# Shaping a nanobody against an AraC family regulator

A tyrosine on a helix, among acidic and basic side chains, marked the binding site on this target, an AraC family transcriptional regulator from Pantoea.

Target sequence: MPRREQIIEDLTHWIDLNLHAVHSIEDVAARSGYSRWHIQHMFKQVNRVSILAYVRQRRLERAAKDLTEGQESISAIALRHGFGSQQAFSRAFIKWQKMKPSTFRSCAR

Starting nanobody: QLQLVESGGGLVQAGGSMRLSCAASRNLTLFDMGWHRQAPGKQRELVAKIKYVITTYADSVKGRFTISRDNTKNTVYLQMNSLKVEDTAVYYCAAIYYFTDETYWGQGTQVTVSS

Here is the predicted structure of the unmutated complex.
Amino acid sequence: MPRREQIIEDLTHWIDLNLHAVHSIEDVAARSGYSRWHIQHMFKQVNRVSILAYVRQRRLERAAKDLTEGQESISAIALRHGFGSQQAFSRAFIKWQKMKPSTFRSCAR
Amino acid sequence: QLQLVESGGGLVQAGGSMRLSCAASRNLTLFDMGWHRQAPGKQRELVAKIKYVITTYADSVKGRFTISRDNTKNTVYLQMNSLKVEDTAVYYCAAIYYFTDETYWGQGTQVTVSS
């Protein structure tokens, strides 16, 4: 019944499937049919996190998968997933996992 | 709003095995997942936790219990082997949201281990 929750669930699903194509709030707003202000507000109310923070976290998770499954360098993984530097990636990763990407790779293999 | 529903509990003889399931009402991305249990008259205790792919277990269940998750089914599992009478408890599924540490609980499923 809650229309807002269903809208945000559908949008969140679309984001997950189209992560590579989400570069700005405008991309998400265009998909949703709501103004930038409205969709950001609705998303934050339902998911308790901003749209861009959600996108960044999902990119971190995709990067974590690559850390566990392959031999690609940490810097290459960071850049391929849209982080501006290995340092930015590592900082975000440590905040999330409470360990360095290199340590995570070792523990998860 | 995230809803969690446990299933798979029941009666089992000591030495036996049982698998609990926890179905989520939506995607479990961005959640740490865990199983807790509460025996009559005791405090709820952590049994197992999975943070992405890193698992953690209570000392009393190490080597006997395994937590896992199936991302395609929004489901978390607890495989319980070599069950003991002291494993008798209500088992609860828990999900902790990364951004807020807000915790969601299921209603629980009873596990009874008889000798």
């Amino acid at each position: 019944m809650p229309r807002r929750e269903q809208i945000i669930e559908d949008l969140t699903h679309w984001i997950d499937l189209n992560l590579h194509a989400v570069h700005s709030i405008e991309d998400v707003a265009a998909r949703s049919g709501y103004s930038r202000w409205h969709i950001q507000h609705m998303f934050k109310q339902v998911n308790r996190v901003s749209i861009l923070a959600y996108v960044r976290q999902r990119r971190l998770e995709r990067a974590a998968k690559d850390l566990t499954e392959g031999q690609e360098s940490i810097s290459a993984i960071a850049l391929r997933h849209g982080f501006g530097s290995q340092q930015a990636f590592s900082r975000a990763f440590i905040k999330w996992q409470k360990m360095k990407p290199s340590t995570f790779r070792s523990c998860a293999r | 709003q995230l809803q969690l529903v446990e299933s798979g509990g029941g009666l089992v003889q000591a030495g036996g095995s049982m698998r609990l399931s926890c179905a989520a009402s939506r995607n479990l991305t961005l959640f740490d997942m865990g199983w807790h249990r509460q025996a009559p008259g005791k405090q709820r205790e952590l049994v197992a936790k999975i943070k992405y792919v890193i698992t953690t277990y209570a000392d009393s269940v190490k080597g006997r219990f395994t937590i896992s998750r199936d991302n395609t089914k929004n489901t978390v599992y607890l495989q319980m082997n070599s069950l003991k009478v002291e494993d008798t408890a209500v088992y609860y599924c828990a999900a902790i949201y990364y951004f807020t540490d807000e915790t969601y609980w299921g209603q629980g499923t009873q596990v009874t281990v008889s000798s």

All structures and binding outcomes described here were computed rather than measured. Residues are numbered sequentially along each chain, not by an antibody scheme. Each variant was built on and compared with the incumbent, the best design up to that point.

## 1. T29N

With T29N in CDR1, the design ranked worse. The threonine had rested against target R58, whereas the asparagine variant could not be placed reliably, leaving the cause unclear. The starting design remained the incumbent.

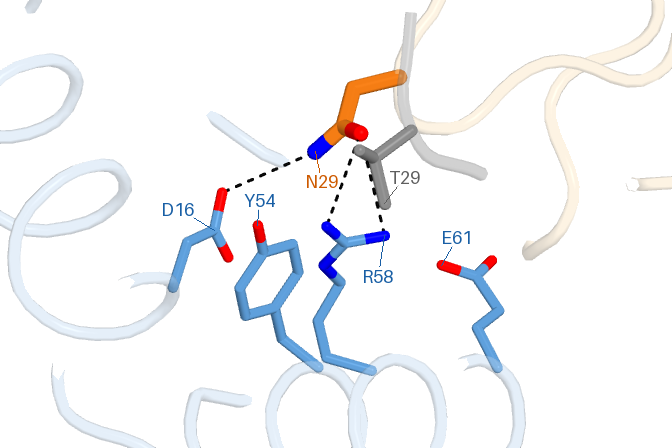
T29N near target D16, Y54, R58 and E61, with the old side chain gray, the new one orange and target residues blue. These views use one predicted model apiece and draw its polar contacts as dashes; only those that persist from model to model count as bonds in the text.

## 2. Y97F

The CDR3 replacement Y97F left computed binding about level and was not kept. The tyrosine had hydrogen-bonded to the backbone of target N47. Phenylalanine, lacking the hydroxyl, lay against target R48 and V49 instead, which may have offset the loss.

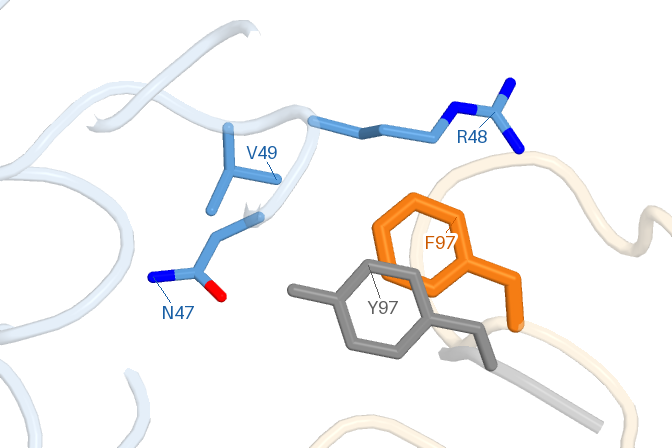
Y97F beside target N47, R48 and V49.

## 3. T29N and Y97H

When T29N was paired with Y97H, the modelled interface improved, giving a new incumbent. Binder N29 kept the contact with target R58 and added hydrogen bonds to D16 and Y54. Binder H97 preserved the bond to the target's N47 backbone and leaned on R48. Since T29N alone had ranked worse, its effect may depend on context; Y97H was never tested alone.

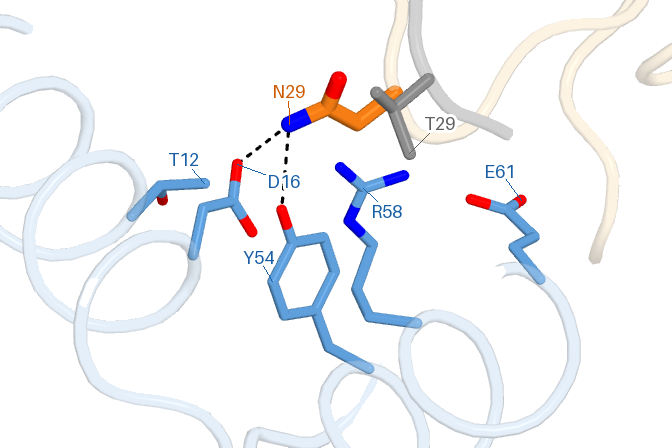
T29N among target T12, D16, Y54, R58 and E61.

## 4. Y52E

Computed binding went up with Y52E in CDR2, and the replacement was carried forward. The tyrosine had bonded to the backbone of target E61 and touched A64 and W96. Glutamate formed salt bridges with target R58 and R62, which apparently outweighed repulsion from E61. Elsewhere, binder V53 reached target K65 and binder Y98 gained a hydrogen bond to target W96, while binder K51 left target Q97.

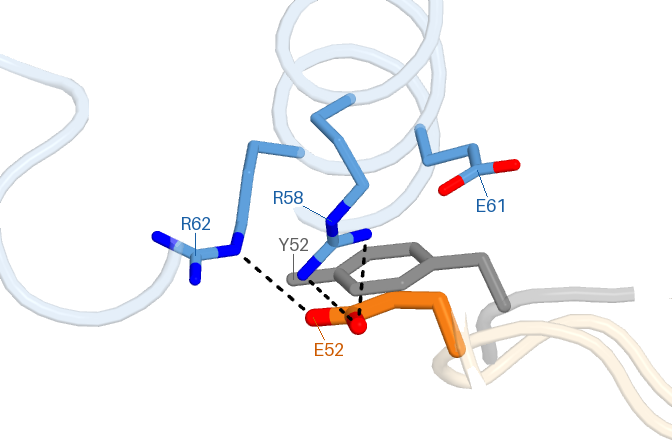
Y52E near target R58, E61 and R62, with the old binder laid onto the new pose.

## 5. R26K and Y98W

Combining R26K in CDR1 with Y98W in CDR3 made the modelled interaction far weaker, and both were dropped. Binder R26 had formed a salt bridge with target E9 and hydrogen bonds to V46 and N47, while binder Y98 had contacted target Q57 and W96. No dependable pose emerged, and neither replacement could be singled out.

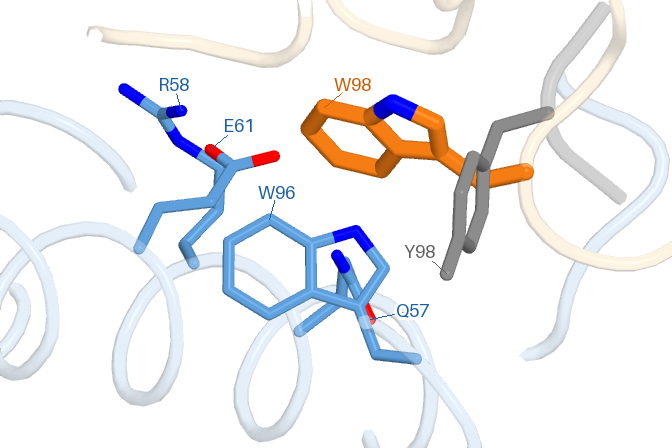
Y98W with target Q57, R58, E61 and W96.

## 6. F99L

F99L in CDR3 had a large negative predicted effect and was discarded. The phenylalanine had nestled against target V49, A53, Y54 and Q57. The new pose was uncertain, but a smaller, nonaromatic side chain probably could not cover that surface.

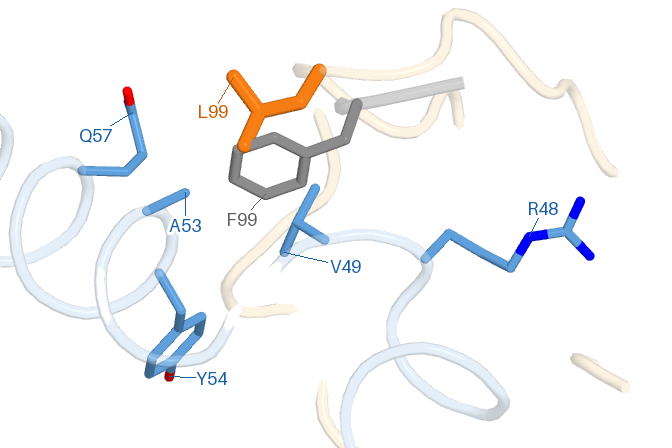
F99L near target R48, V49, A53, Y54 and Q57.

## 7. N27Y and F99Y

N27Y in CDR1, together with F99Y, ranked about the same, so the incumbent stayed. Binder Y27 retained the hydrogen bonds to target E9 and D16 and extended its packing from T12 to E9, H13 and D16. However, binder Y99 touched only target V49, and binder R26 lost its bonds to target V46 and N47. Gains and losses may have cancelled.

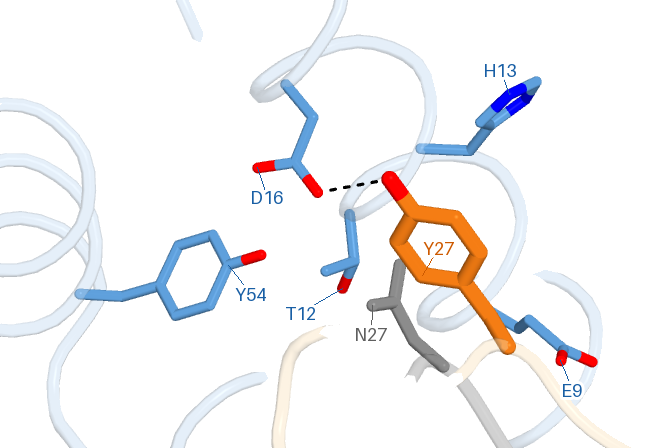
N27Y alongside target E9, T12, H13, D16 and Y54.

## 8. N27S

Computed binding went down sharply with N27S, which was rejected. The binder's backbone still bonded to target E9, but the contact with T12 and the hydrogen bond to D16 disappeared. Serine was probably too short to reach them.

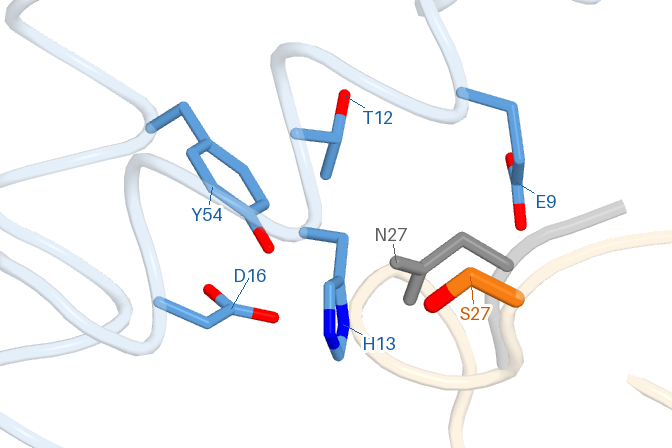
N27S facing target E9, T12, H13, D16 and Y54.

## 9. E52H and I54G

The CDR2 pair E52H and I54G ranked far worse and was set aside. It removed both the negative charge that had paired with target R58 and R62 and the hydrophobic side chain that had covered target W96 and F104. Either loss could have mattered, and the model offered no trustworthy arrangement.

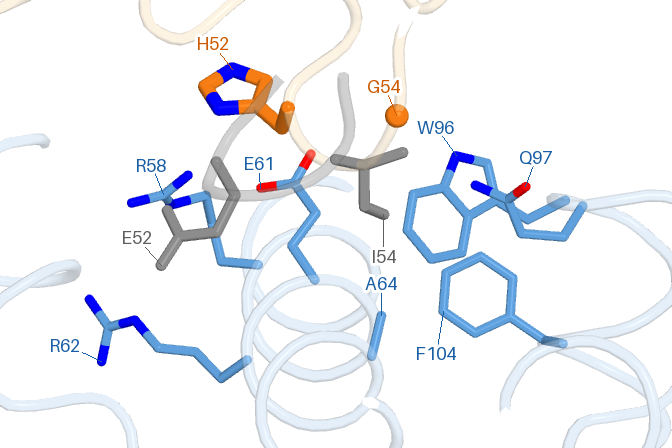
E52H and I54G with target R58, E61, R62, A64, W96, Q97 and F104.

## 10. E52D and E102L

With E52D in CDR2 and E102L in CDR3, the modelled interface deteriorated greatly, and neither was kept. Aspartate retained the charge that had engaged target R58 and R62 but shortened its reach, and leucine could not replace the salt bridge to target R48. The pose was unresolved, as was each replacement's share of the decline.

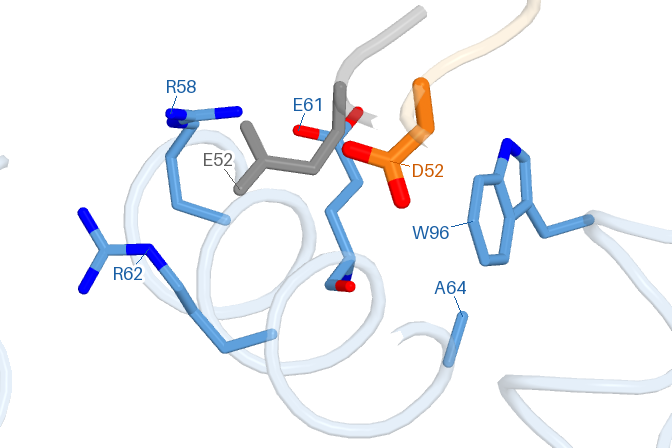
E52D near target R58, E61, R62, A64 and W96.

## 11. N29M

N29M made the modelled interaction much weaker, leaving the incumbent in place. The asparagine had hydrogen-bonded to target D16 and rested on R58. Methionine's side chain cannot donate that bond, a plausible cause, though no reliable structure supported it.

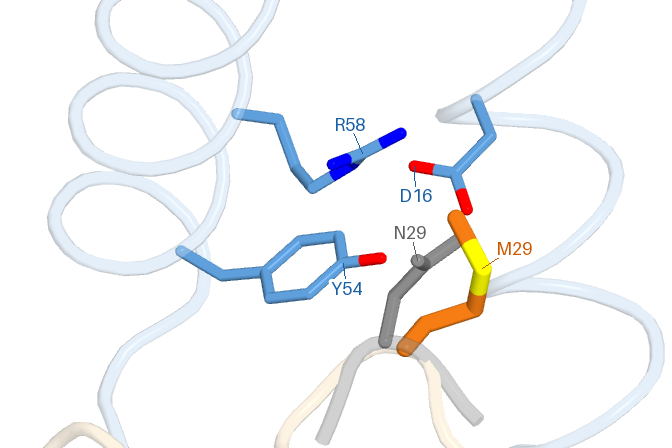
N29M beside target D16, Y54 and R58.

## 12. Y98K

Y98K in CDR3 had a large positive predicted effect and became part of the incumbent. The tyrosine had lain against target Q57 and W96, hydrogen-bonding to the latter. Lysine exchanged those contacts for a salt bridge with target E61, despite the nearby positive charge of R58. Because E61 also lay near binder E52, the lysine may have eased the repulsion between those acids.

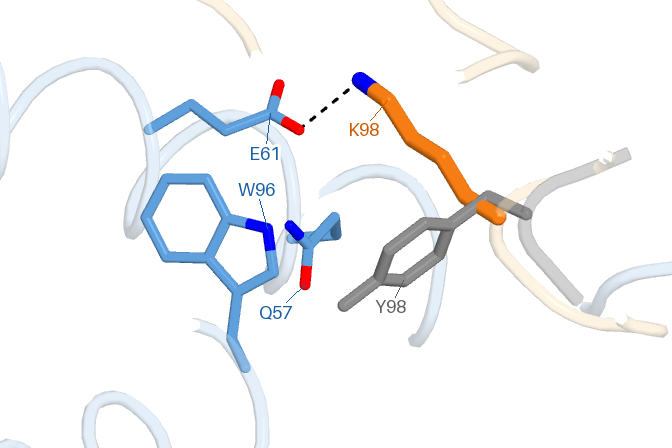
Y98K with target Q57, E61 and W96.

## 13. N29E

The N29E variant ranked worse and was not adopted. Glutamate touched target Y54 instead of R58 and put a negative charge beside D16, where asparagine had made a hydrogen bond. Binder N27 also lost its bond to D16, and binder H97 lost contact with target R48. Repulsion probably unsettled CDR1.

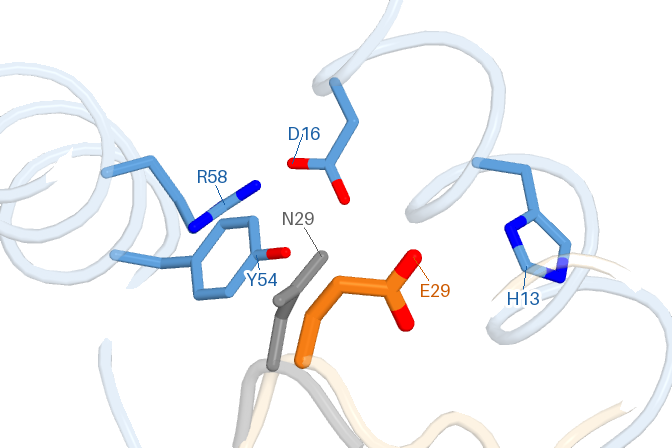
N29E among target H13, D16, Y54 and R58.

## 14. L30H and K98R

When L30H in CDR1 accompanied K98R, computed binding went down steeply, and the incumbent stood. The leucine had sat against target N47 and Y54, and the lysine had paired with target E61. Histidine is more polar and arginine bulkier than the residues they replaced, but no credible pose showed which mattered.

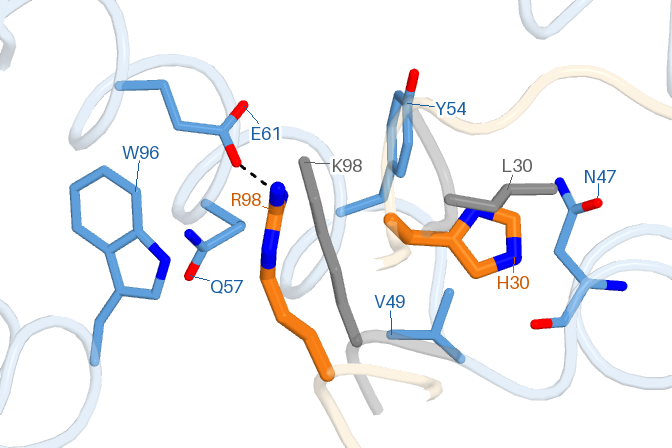
L30H and K98R near target N47, V49, Y54, Q57, E61 and W96.

## 15. N27D and Y104E

The modelled interface deteriorated with N27D in CDR1 plus Y104E in CDR3, so both were discarded. Binder D27 bonded to target H13 in place of E9 and D16, perhaps repelled by those acids, although binder N29 gained packing against D16. Binder Y104 had only grazed target R48, and glutamate there found no lasting partner. The contacts suggested position 27, but it was not isolated.

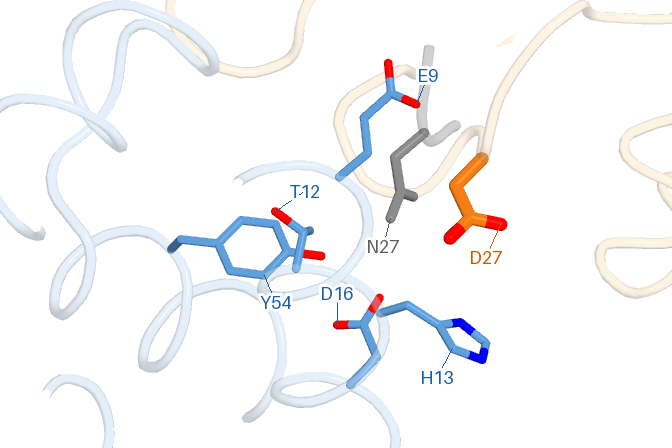
N27D alongside target E9, T12, H13, D16 and Y54.

## 16. T56D

The predicted effect of T56D in CDR2 was roughly neutral, and the incumbent was retained. Neither side chain made a persistent contact with the target, which probably explains why the added charge mattered little.

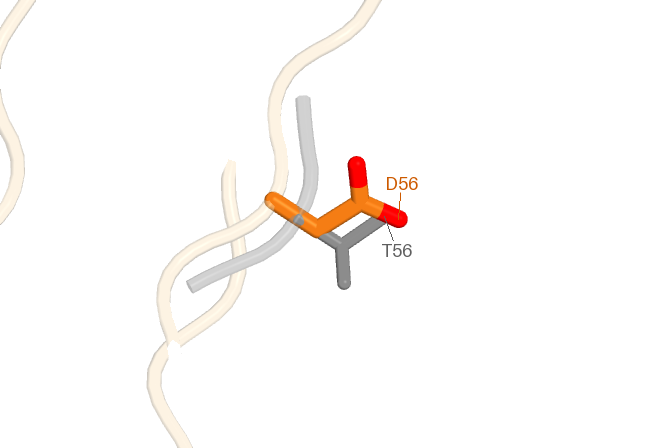
T56D, with no target residue close enough to be drawn.

## 17. R26I and Y104F

R26I in CDR1 with Y104F in CDR3 made the modelled interaction weaker, and neither was carried forward. Isoleucine merely brushed target E9, giving up arginine's salt bridge and its bonds to V46 and N47. Binder N27 also lost its backbone bond to E9. The new phenylalanine had no stable target contact, so losing the arginine was the likelier, though unproven, cause.

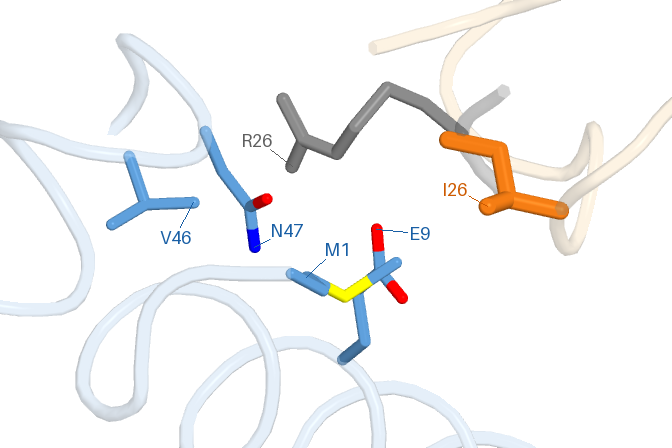
R26I near target M1, E9, V46 and N47.

## What this target wants from a binder

The best design came from variant 12. It carried T29N, Y52E, Y97H and Y98K, ranked far better than the start, and had a confidently predicted interface.

Final nanobody: QLQLVESGGGLVQAGGSMRLSCAASRNLNLFDMGWHRQAPGKQRELVAKIKEVITTYADSVKGRFTISRDNTKNTVYLQMNSLKVEDTAVYYCAAIHKFTDETYWGQGTQVTVSS

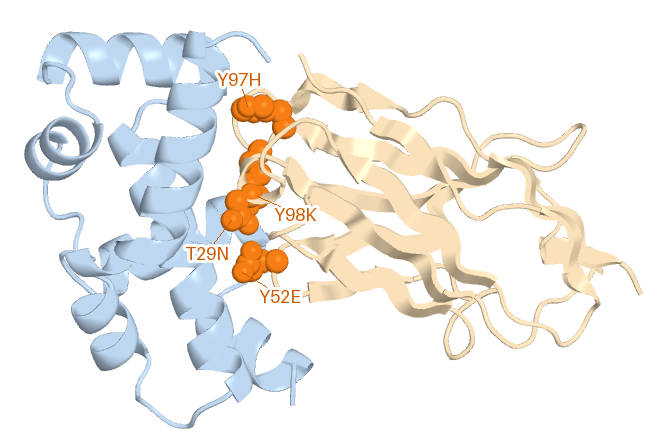
The whole final complex, with the target pale blue, the binder pale orange and side chains that differ from the start as orange spheres.

In CDR1, the predictions favored hydrogen-bond donors facing the target's acids: binder R26 at target E9, and binder N27 and N29 at target D16. Across the other loops they favored complementary charges, with binder E52 at target R58, binder K98 at target E61 and binder E102 at target R48. Binder H97 supplied a hydrogen bond to the target's N47 backbone.

For packing, they favored an aromatic ring at binder position 99, over target V49, Y54 and Q57, supported by the binder's hydrophobic L30, V53 and I54. The case for binder R26, L30, I54, H97 and E102 rested on paired replacements, and V53 was never varied.

The predictions argued against acidic side chains near target D16, and against serine at binder position 27, methionine at 29 and leucine at 99.